The target is a phage gp6-like head-tail connector protein from Sphingobium, and the sequence below may be only one of its domains. Proteins of this family help join a phage's head to its tail.

Target sequence: MLFTLTPTAMPDGYGDALLSLDAAKLHLRVDDAEEDDLIEVLRDAALQLVEKFCSVRLGPVEGIVATFPAFGRGMNLGVGPVPTVTVTAVSYIGSDGEPVDLPAGSWRLSVDGALVPAPGTSWPTGGPVTVTFEAGYAADACPRPLIAAAKLALGHLYAMRDVAMEGEASGGMPAAFGLLCSGYRMPVL

The binder is a 66-residue minibinder whose two helices both face the target.

Starting design: SKKLKKKRKKAFKALGKMFDKAIKNVLKNSSPEEAEKQIRYLKRFMKISFDILEDVFEKLEELEKQ

Modelled complex:
Amino acid sequence: MLFTLTPTAMPDGYGDALLSLDAAKLHLRVDDAEEDDLIEVLRDAALQLVEKFCSVRLGPVEGIVATFPAFGRGMNLGVGPVPTVTVTAVSYIGSDGEPVDLPAGSWRLSVDGALVPAPGTSWPTGGPVTVTFEAGYAADACPRPLIAAAKLALGHLYAMRDVAMEGEASGGMPAAFGLLCSGYRMPVL
Amino acid sequence: SKKLKKKRKKAFKALGKMFDKAIKNVLKNSSPEEAEKQIRYLKRFMKISFDILEDVFEKLEELEKQ
């Protein structure tokens, strides 16, 4: 089943709270402000790479919206299973074309993190379906190996901007990245 | 711009070469069973990495217009 997650864009200040511009520049050994805009783009890209690879949000995000064309047996929200996911609302477009909010207690998350109907119930007929949820590690709770993986990715993205095309570091980066993310990567159903 | 598009081409080529080297190393140094697992990992990482790199260049193009 296809779905749309709206959007995976970072809230204001999200990237800086996880890996500040100063910390990013320290990792890259950059002293001046000439490339601050570039480094912010690459820092955010590096964080997103870790988030997509691990299927988690690295910091706290509220009001995340997933839109599905219809109810499915288990609807994957694009992030890993609990402990950090809380669904706050589920709605759909009914047969009359009007939005319908499901009552509280109508859903639950499976152990795999999929949205399923509460026990003994079934999904109504209708769609599109809108799921509103919160996700991510709490502030200051992001595991340090994931920040280290983001720094590693940042270094490689920065090196690729023009000249550093060769080297032992390039050949070892995928293995090092995978090791740093080990144990934090969530299965995708 | 012409300069940014040239940098994009070079970056994508470099990323491809990195993954080619990583794949060759896995095939050379691993049993068939371990190689299969590592290549599945590399394919997923490669797809995500190319998607992210595309987003980077879209953002850089936006900055260039300012």
């Amino acid at each position: 089943m296809l779905f749309t997650l709206t959007p995976t864009a970072m809230p204001d200040g999200y990237g800086d709270a996880l890996l500040s511009l100063d910390a990013a520049k320290l990792h890259l050994r950059v002293d001046d402000a000439e490339e601050d805009d570039l480094i912010e783009v690459l820092r955010d890209a590096a964080l997103q790479l870790v988030e997509k690879f691990c299927s988690v949000r690295l910091g706290p995000v509220e009001g995340i919206v997933a839109t599905f064309p219809a109810f499915g047996r288990g609807m994957n929200l694009g992030v890993g299973p609990v402990p950090t996911v809380t669904v706050t609302a589920v709605s759909y477009i009914g047969s009359d074309g009007e939005p319908v909010d499901l009552p509280a207690g109508s859903w639950r998350l499976s152990v795999d993190g999929a949205l399923v109907p509460a026990p003994g119930t079934s999904w109504p007929t209708g769609g599109p379906v809108t799921v509103t949820f919160e996700a991510g590690y709490a502030a200051d709770a992001c595991p340090r190996p994931l920040i280290a993986a983001a720094k590693l990715a940042l270094g490689h993205l920065y090196a690729m901007r023009d000249v550093a095309m060769e080297g032992e570091a390039s050949g070892g980066m995928p293995a090092a990245f995978g090791l740093l993310c080990s144990g934090y990567r969530m299965p995708v159903l | 711009s012409k300069k940014l598009k040239k940098k994009r081409k070079k970056a994508f080529k470099a990323l491809g070469k990195m993954f080619d080297k990583a794949i060759k190393n896995v095939l050379k140094n691993s049993s068939p069973e371990e190689a299969e697992k590592q290549i599945r990992y590399l394919k997923r990482f490669m797809k995500i990495s190319f998607d992210i790199l595309e987003d980077v260049f879209e953002k850089l193009e936006e900055l260039e217009k300012q």

The target's site is mostly greasy and helical. One stretch runs from Asp37 to Phe53, with Leu38, Val41, Leu42, Ala45 and Leu49 along it. Nearby lie His156, Met160, Met165, Met173, Pro174 and Phe177, plus a small loop from Glu168 to Gly171. Charge is sparser: Asp37, Glu168, Lys52, Arg161 and Arg185.

Every complex described here was predicted by computer, and binding was judged from those predictions, not measured. Each variant was built on the working design, meaning the best so far, and its mutations were carried forward only if predicted binding improved.

## K7A, A11V and I52F

The variant with K7A, A11V and I52F was predicted to associate with the target far less readily than the working design. In that design, the binder's Ile52, on helix 2, packed against target residues Ala45, Gln48, Leu49 and Lys52, while Lys7 and Ala11 on helix 1 made only slight contact. The variant's complex was not predicted confidently enough to read new contacts. Phe may have been too bulky at position 52, but the three mutations can't be separated.

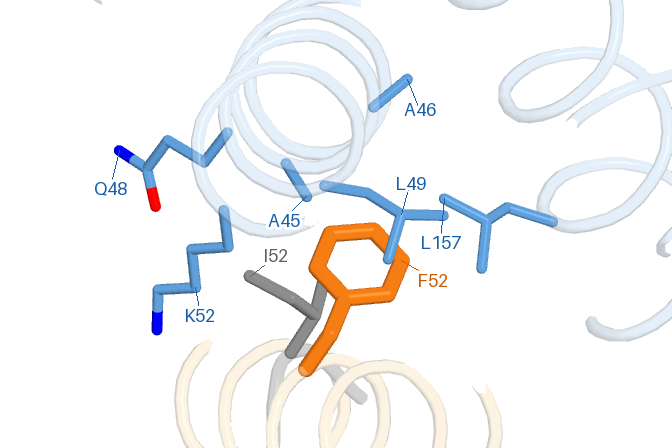
Close-up of I52F, with the old side chain in gray, the new one in orange and target residues, including Ala45, Gln48, Leu49 and Lys52, in blue. Dashes in these pictures mark polar contacts in a single prediction; some don't hold up in repeat predictions, and the text doesn't count them.

## F45M

For F45M, predicted binding to the target was lower. The binder's Phe45, on helix 2, had sat among the target's Leu49, Phe53, Met173, Pro174 and Phe177. Met45 kept the last three but lost Leu49 and Phe53. A likely reason is that Met, lacking a broad aromatic ring, covered less of this greasy pocket.

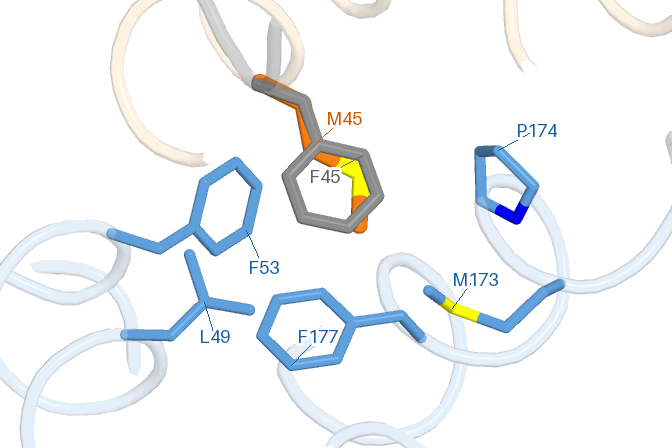
Close-up of F45M beside the target's Leu49, Phe53, Met173, Pro174 and Phe177.

## K7L

Introduced into this binder, K7L was a neutral change for predicted binding, so it was not carried forward. Lys7, near the start of helix 1, had only grazed the target's Arg161, a residue of like charge. Leu7 packed against Arg161 instead, but the binder's Ala14 lost its contact with the target's Met165. The gain and the loss may have offset each other.

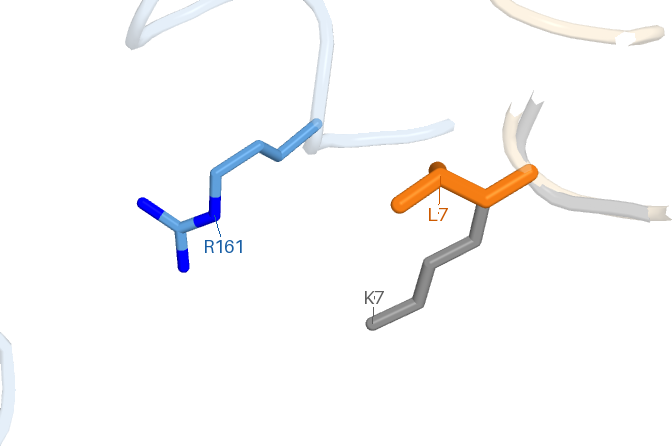
Close-up of K7L beside the target's Arg161.

## A22L, I48M and L63I

Predicted binding was what was examined for the variant with A22L, I48M and L63I, and the result was a large loss relative to the working design. Ala22, on helix 1, had lightly touched the target's Gly171 and Pro174. On helix 2, Ile48 had packed on Leu49 and Lys52, and Leu63 on Asp37. With no reliable model of the new complex, the contacts could not show which mutation did the harm.

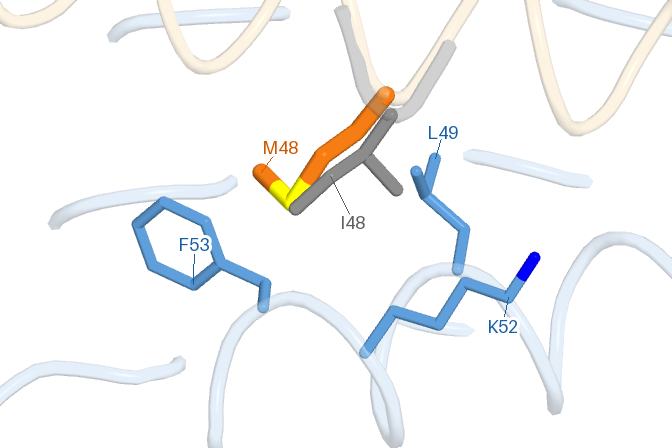
Close-up of I48M beside the target's Leu49, Lys52 and Phe53.

## L63R

L63R was predicted to weaken affinity for the target. This was a surprise on paper, because the contacts looked richer. Leu63, near the end of helix 2, had only packed on the target's Asp37. Arg63 formed a salt bridge with Asp37, hydrogen-bonded to its backbone and packed on Val41, while the binder's Ala14 picked up Met160. The contacts don't explain the loss. They do show that an added salt bridge is no guarantee of better predicted binding.

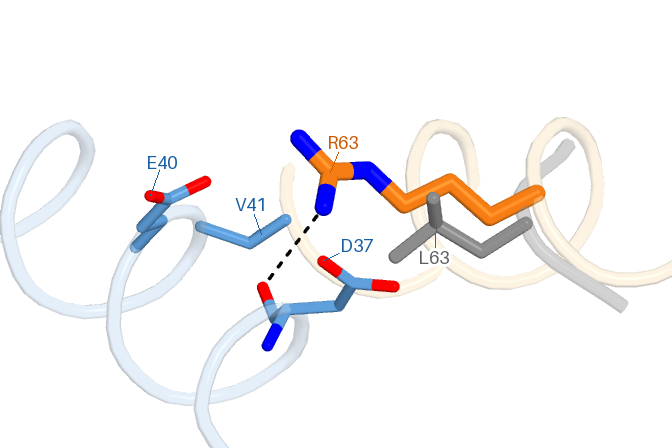
Close-up of L63R beside the target's Asp37, Glu40 and Val41.

## K10R, A14E and R44W

The variant with K10R, A14E and R44W was predicted to associate far less readily than the working design. Arg44, on helix 2, had hydrogen-bonded to the backbone of the target's Lys52 and Phe53, despite lying near the like-charged Arg185. On helix 1, Ala14 had packed on Met165, which Lys10 barely reached. The new pose was too uncertain to read. Trp cannot replace all of Arg's hydrogen bonding, which may have contributed, though the blame can't be assigned.

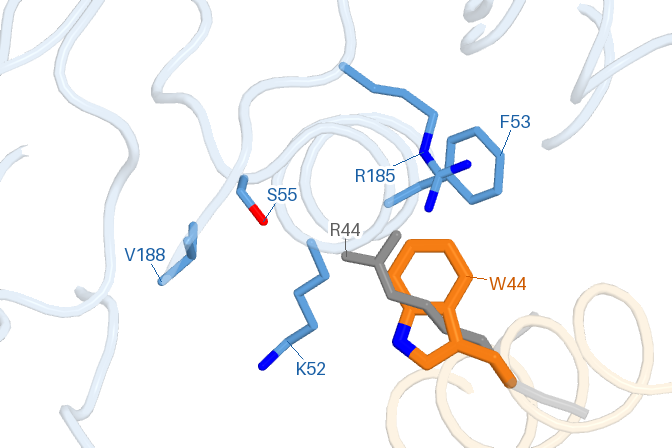
Close-up of R44W beside the target's Lys52, Phe53, Ser55, Arg185 and Val188.

## Y41F, L42N and I48H

For Y41F, L42N and I48H together, predicted binding was far lower. All three lie on helix 2. Tyr41 had packed on the target's Phe53, Pro174 and Gly178 and hydrogen-bonded to the backbone of Pro174 and Gly178. Leu42 had packed on Pro174, and Ile48 on Leu49 and Lys52. No dependable contacts could be read afterward. Polar Asn and His probably suited these greasy surroundings less well, but the mutations were tested only as a set.

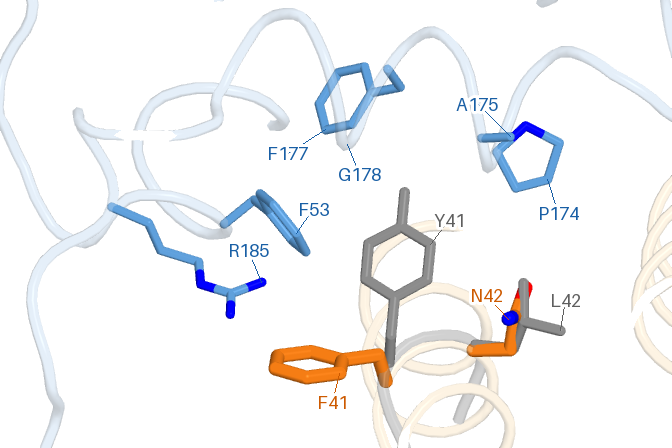
Close-up of Y41F and L42N, laid onto the earlier design's pose, beside target residues including Phe53, Pro174, Phe177, Gly178 and Arg185.

## A14M, Y41K and V56F

Introduced into this binder together, A14M, Y41K and V56F were a severe setback for predicted binding. Ala14 had packed on the target's Met165, Tyr41 had made the contacts just described, and Val56, on helix 2, had packed on Leu42. The variant's pose was not trustworthy enough to compare. One plausible problem is that Lys41 brought positive charge toward the target's Arg185, but the other two mutations may have mattered as much.

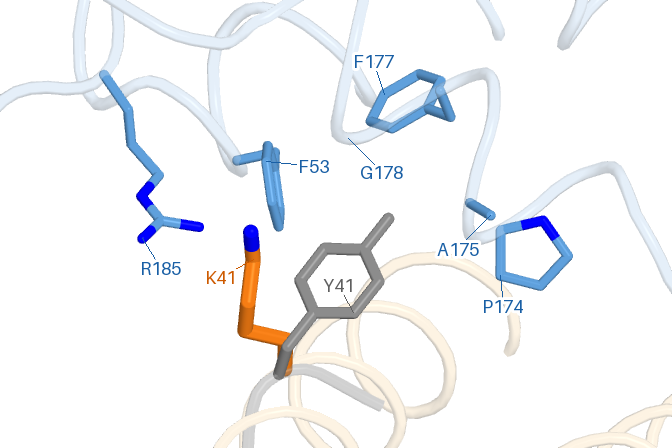
Close-up of Y41K, laid onto the earlier design's pose, beside target residues including Phe53, Pro174, Phe177, Gly178 and Arg185.

## L63V

Predicted binding was examined for the L63V variant, and the result was a loss relative to the working design. Leu63 had packed on the target's Asp37; Val63 held no lasting contact with the target. The binder's Ala14 also lost its contact with Met165. The simplest inference is that the shorter Val did not reach far enough.

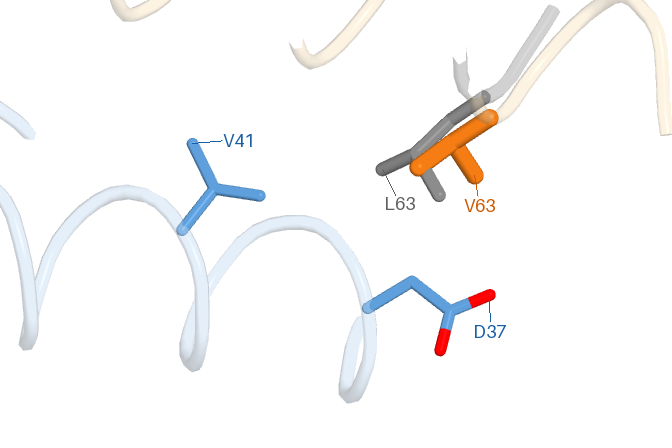
Close-up of L63V beside the target's Asp37 and Val41.

## L63E

L63E was predicted to weaken affinity for the target severely. The packing of Leu63 on the target's Asp37 disappeared, leaving Glu63 with a faint touch on Val41, and the binder's Ala14 again lost Met165. Like charges repel, so a Glu facing Asp37 was probably unwelcome.

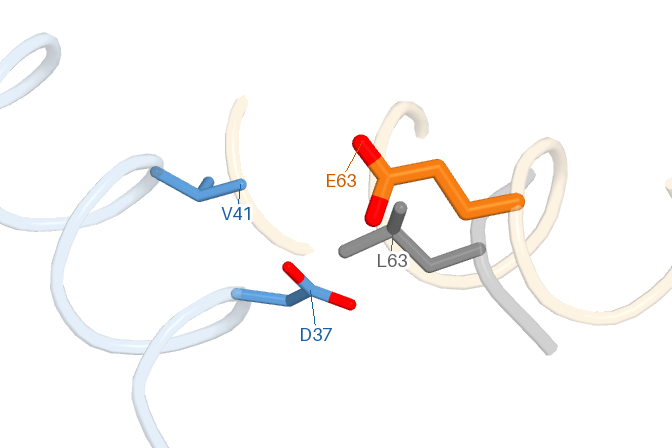
Close-up of L63E beside the target's Asp37 and Val41.

## V56M

The V56M variant was predicted to associate far less readily than the working design. Yet Met56 packed on the target's Leu42, just as Val56 had. The only recorded loss was the binder's Ala14 contact with Met165, far along the interface. Met's greater length may have been awkward here, but the contacts alone don't account for so large a drop.

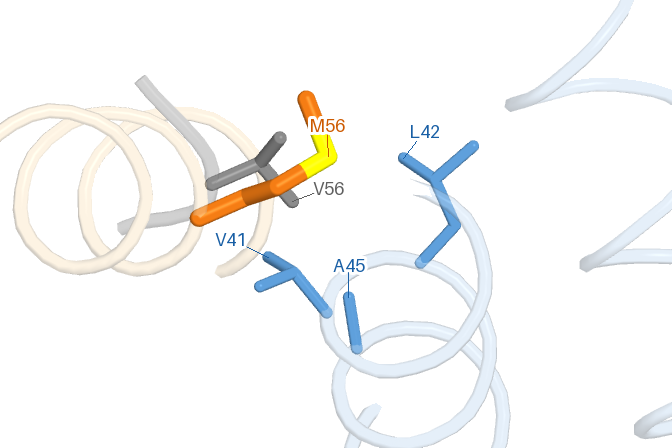
Close-up of V56M beside the target's Val41, Leu42 and Ala45.

## K59P

For K59P, predicted binding was far lower. Lys59, within helix 2, had packed on the target's Val41, and no confident contact replaced it. Proline disrupts the interior of a helix, so the damage probably reached beyond this one side chain.

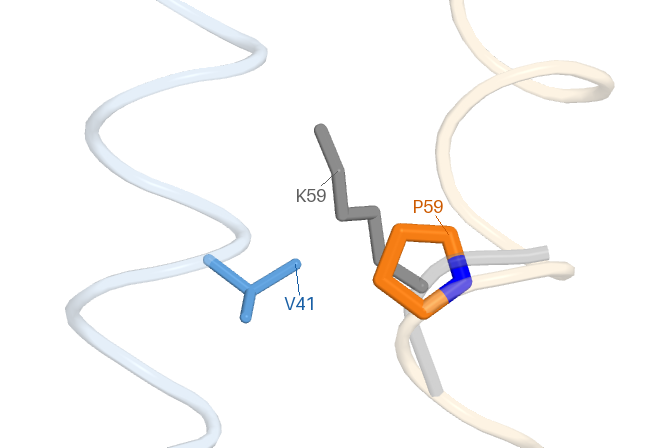
Close-up of K59P beside the target's Val41.

## Y41I, F45A and I52L

Introduced together, Y41I, F45A and I52L were a large setback for predicted binding. They altered three contact residues on helix 2: Tyr41 against Phe53, Pro174 and Gly178; Phe45 in its pocket around Phe53 and Phe177; and Ile52 along Ala45, Gln48, Leu49 and Lys52. The new complex was not confidently modelled. Ala45 would fill much less space than Phe, a likely contributor, though not an isolated one.

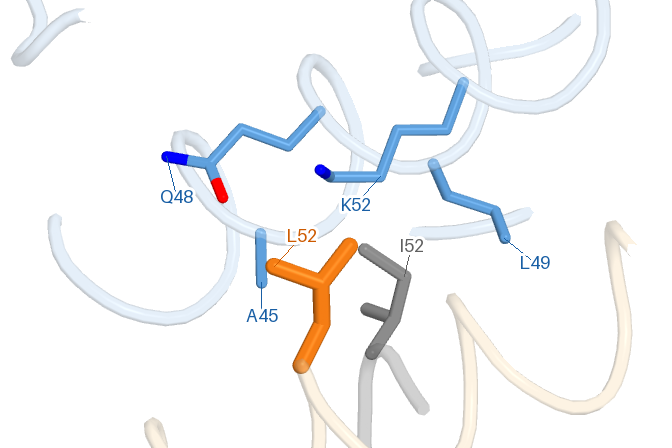
Close-up of I52L beside the target's Ala45, Gln48, Leu49 and Lys52.

## R44I, F45E and L63I

Predicted binding was examined for the variant with R44I, F45E and L63I, and the result was a large loss relative to the working design. Before the change, Arg44 hydrogen-bonded to the target's backbone at Lys52 and Phe53, Phe45 filled its greasy pocket, and Leu63 packed on Asp37. No reliable replacement contacts emerged. A charged Glu among greasy residues was probably costly, but its share can't be separated.

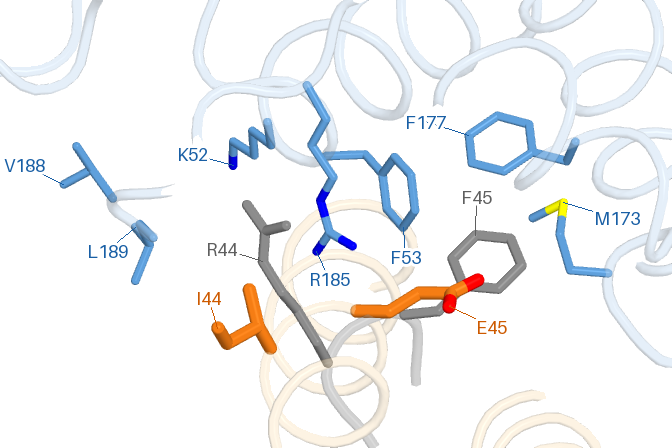
Close-up of F45E and R44I beside target residues including Lys52, Phe53, Met173, Phe177 and Arg185.

## K21V, R44L and L53Y

The combination of K21V, R44L and L53Y was predicted to weaken affinity for the target greatly. Two mutations gained contacts: Val21, on helix 1, packed on the target's Ser170 and Gly171, and Tyr53, on helix 2, hydrogen-bonded to His156 and packed on His156, Leu157 and Met160. But Leu44 merely brushed Arg185, and the binder's Tyr41 lost its packing on Pro174 and its hydrogen bond to Gly178. Losing Arg44's hydrogen bonds may have outweighed the gains.

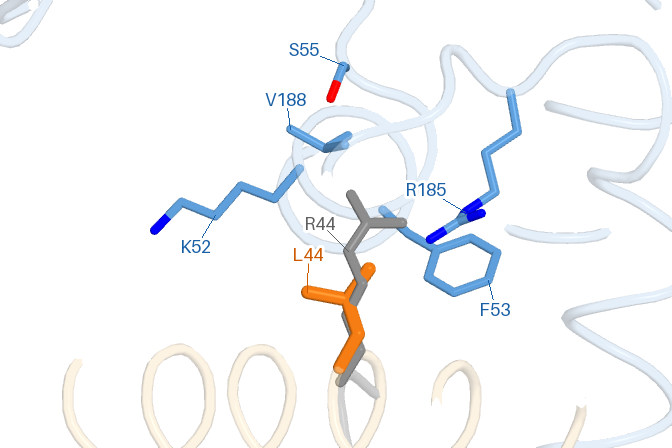
Close-up of R44L beside the target's Lys52, Phe53, Ser55, Arg185 and Val188.

## A14Y, Q38E and D51E

The variant with A14Y, Q38E and D51E was predicted to associate more readily than the working design, and it became the new one. On helix 1, Ala14 had packed only on the target's Met165; Tyr14 packed on Met160, Met165 and Ala169. The binder's Lys21 also gained a salt bridge with Glu168 and packing on Ala169. On helix 2, position 38 touched nothing before or after, and Glu51 only skimmed Lys52. The larger, aromatic Tyr is the likeliest source of the gain, but no variant tested it alone.

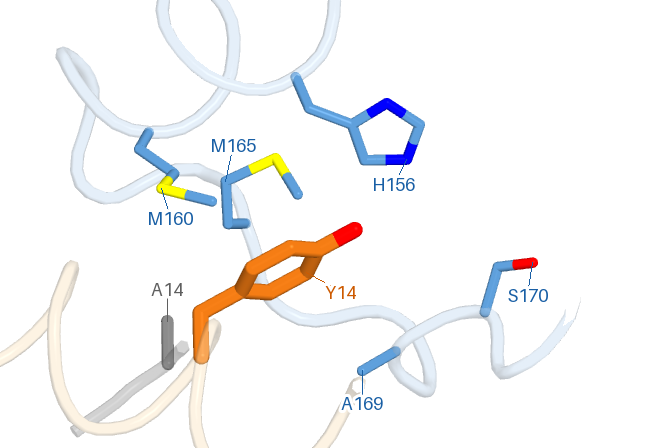
Close-up of A14Y beside the target's His156, Met160, Met165, Ala169 and Ser170.

## Y41E

For Y41E, made on that new working design, predicted binding was higher, so this mutation was carried forward too. Tyr41 now only lightly touched the target's Phe53 and Arg185, having lost its earlier, fuller contacts. Glu41 formed a salt bridge with Arg185, while the binder's Lys21 gave up its packing on Ala169. The attraction between opposite charges probably explains the gain.

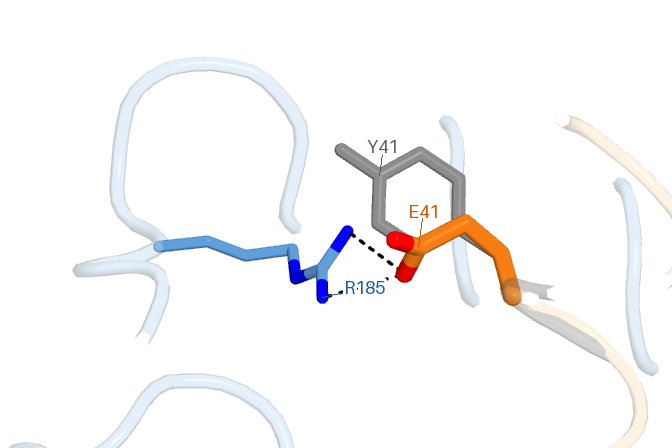
Close-up of Y41E beside the target's Arg185.

## The final design

The Y41E variant was the overall best, with predicted binding better than the starting design's. It carried four mutations: A14Y, Q38E, Y41E and D51E.

Final design: SKKLKKKRKKAFKYLGKMFDKAIKNVLKNSSPEEAEKEIRELKRFMKISFEILEDVFEKLEELEKQ

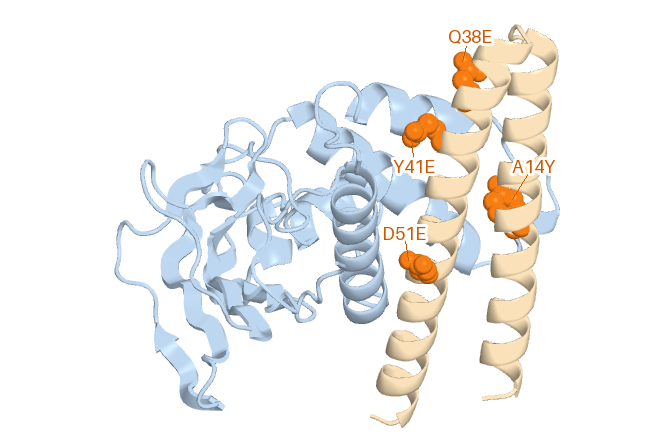
The whole final complex, with the target in pale blue, the binder in pale orange and the side chains that differ from the start as orange spheres.

## What this target wants from a binder

The predictions favor a greasy helix 2 with a few well-placed polar contacts. Position 45 carries much of the interface and favors Phe: Met alone was worse, and Ala and Glu appeared only in combinations that fared badly. Positions 48 and 52 pack well as Ile, although their replacements were never tested alone.

Near the end of that helix, Leu is favored at 63, where Val, Arg and Glu each lowered predicted binding, Glu most of all. Val is favored at 56 over Met, and proline is best avoided at 59.

At 44, Arg is the safest choice, reaching the target's backbone at Lys52 and Phe53; Trp, Ile and Leu all sat in failed combinations. At 41, Glu is favored opposite Arg185, at least once Tyr14, Glu38 and Glu51 are present. On helix 1, a large aromatic at 14 looks promising against Met160, Met165 and Ala169, though its benefit was never isolated. Position 7 tolerated Leu without gain.

The broader lesson is to fill the greasy pockets with side chains of the right size and to match charge to charge, while remembering that L63R gained a salt bridge and still lost predicted binding.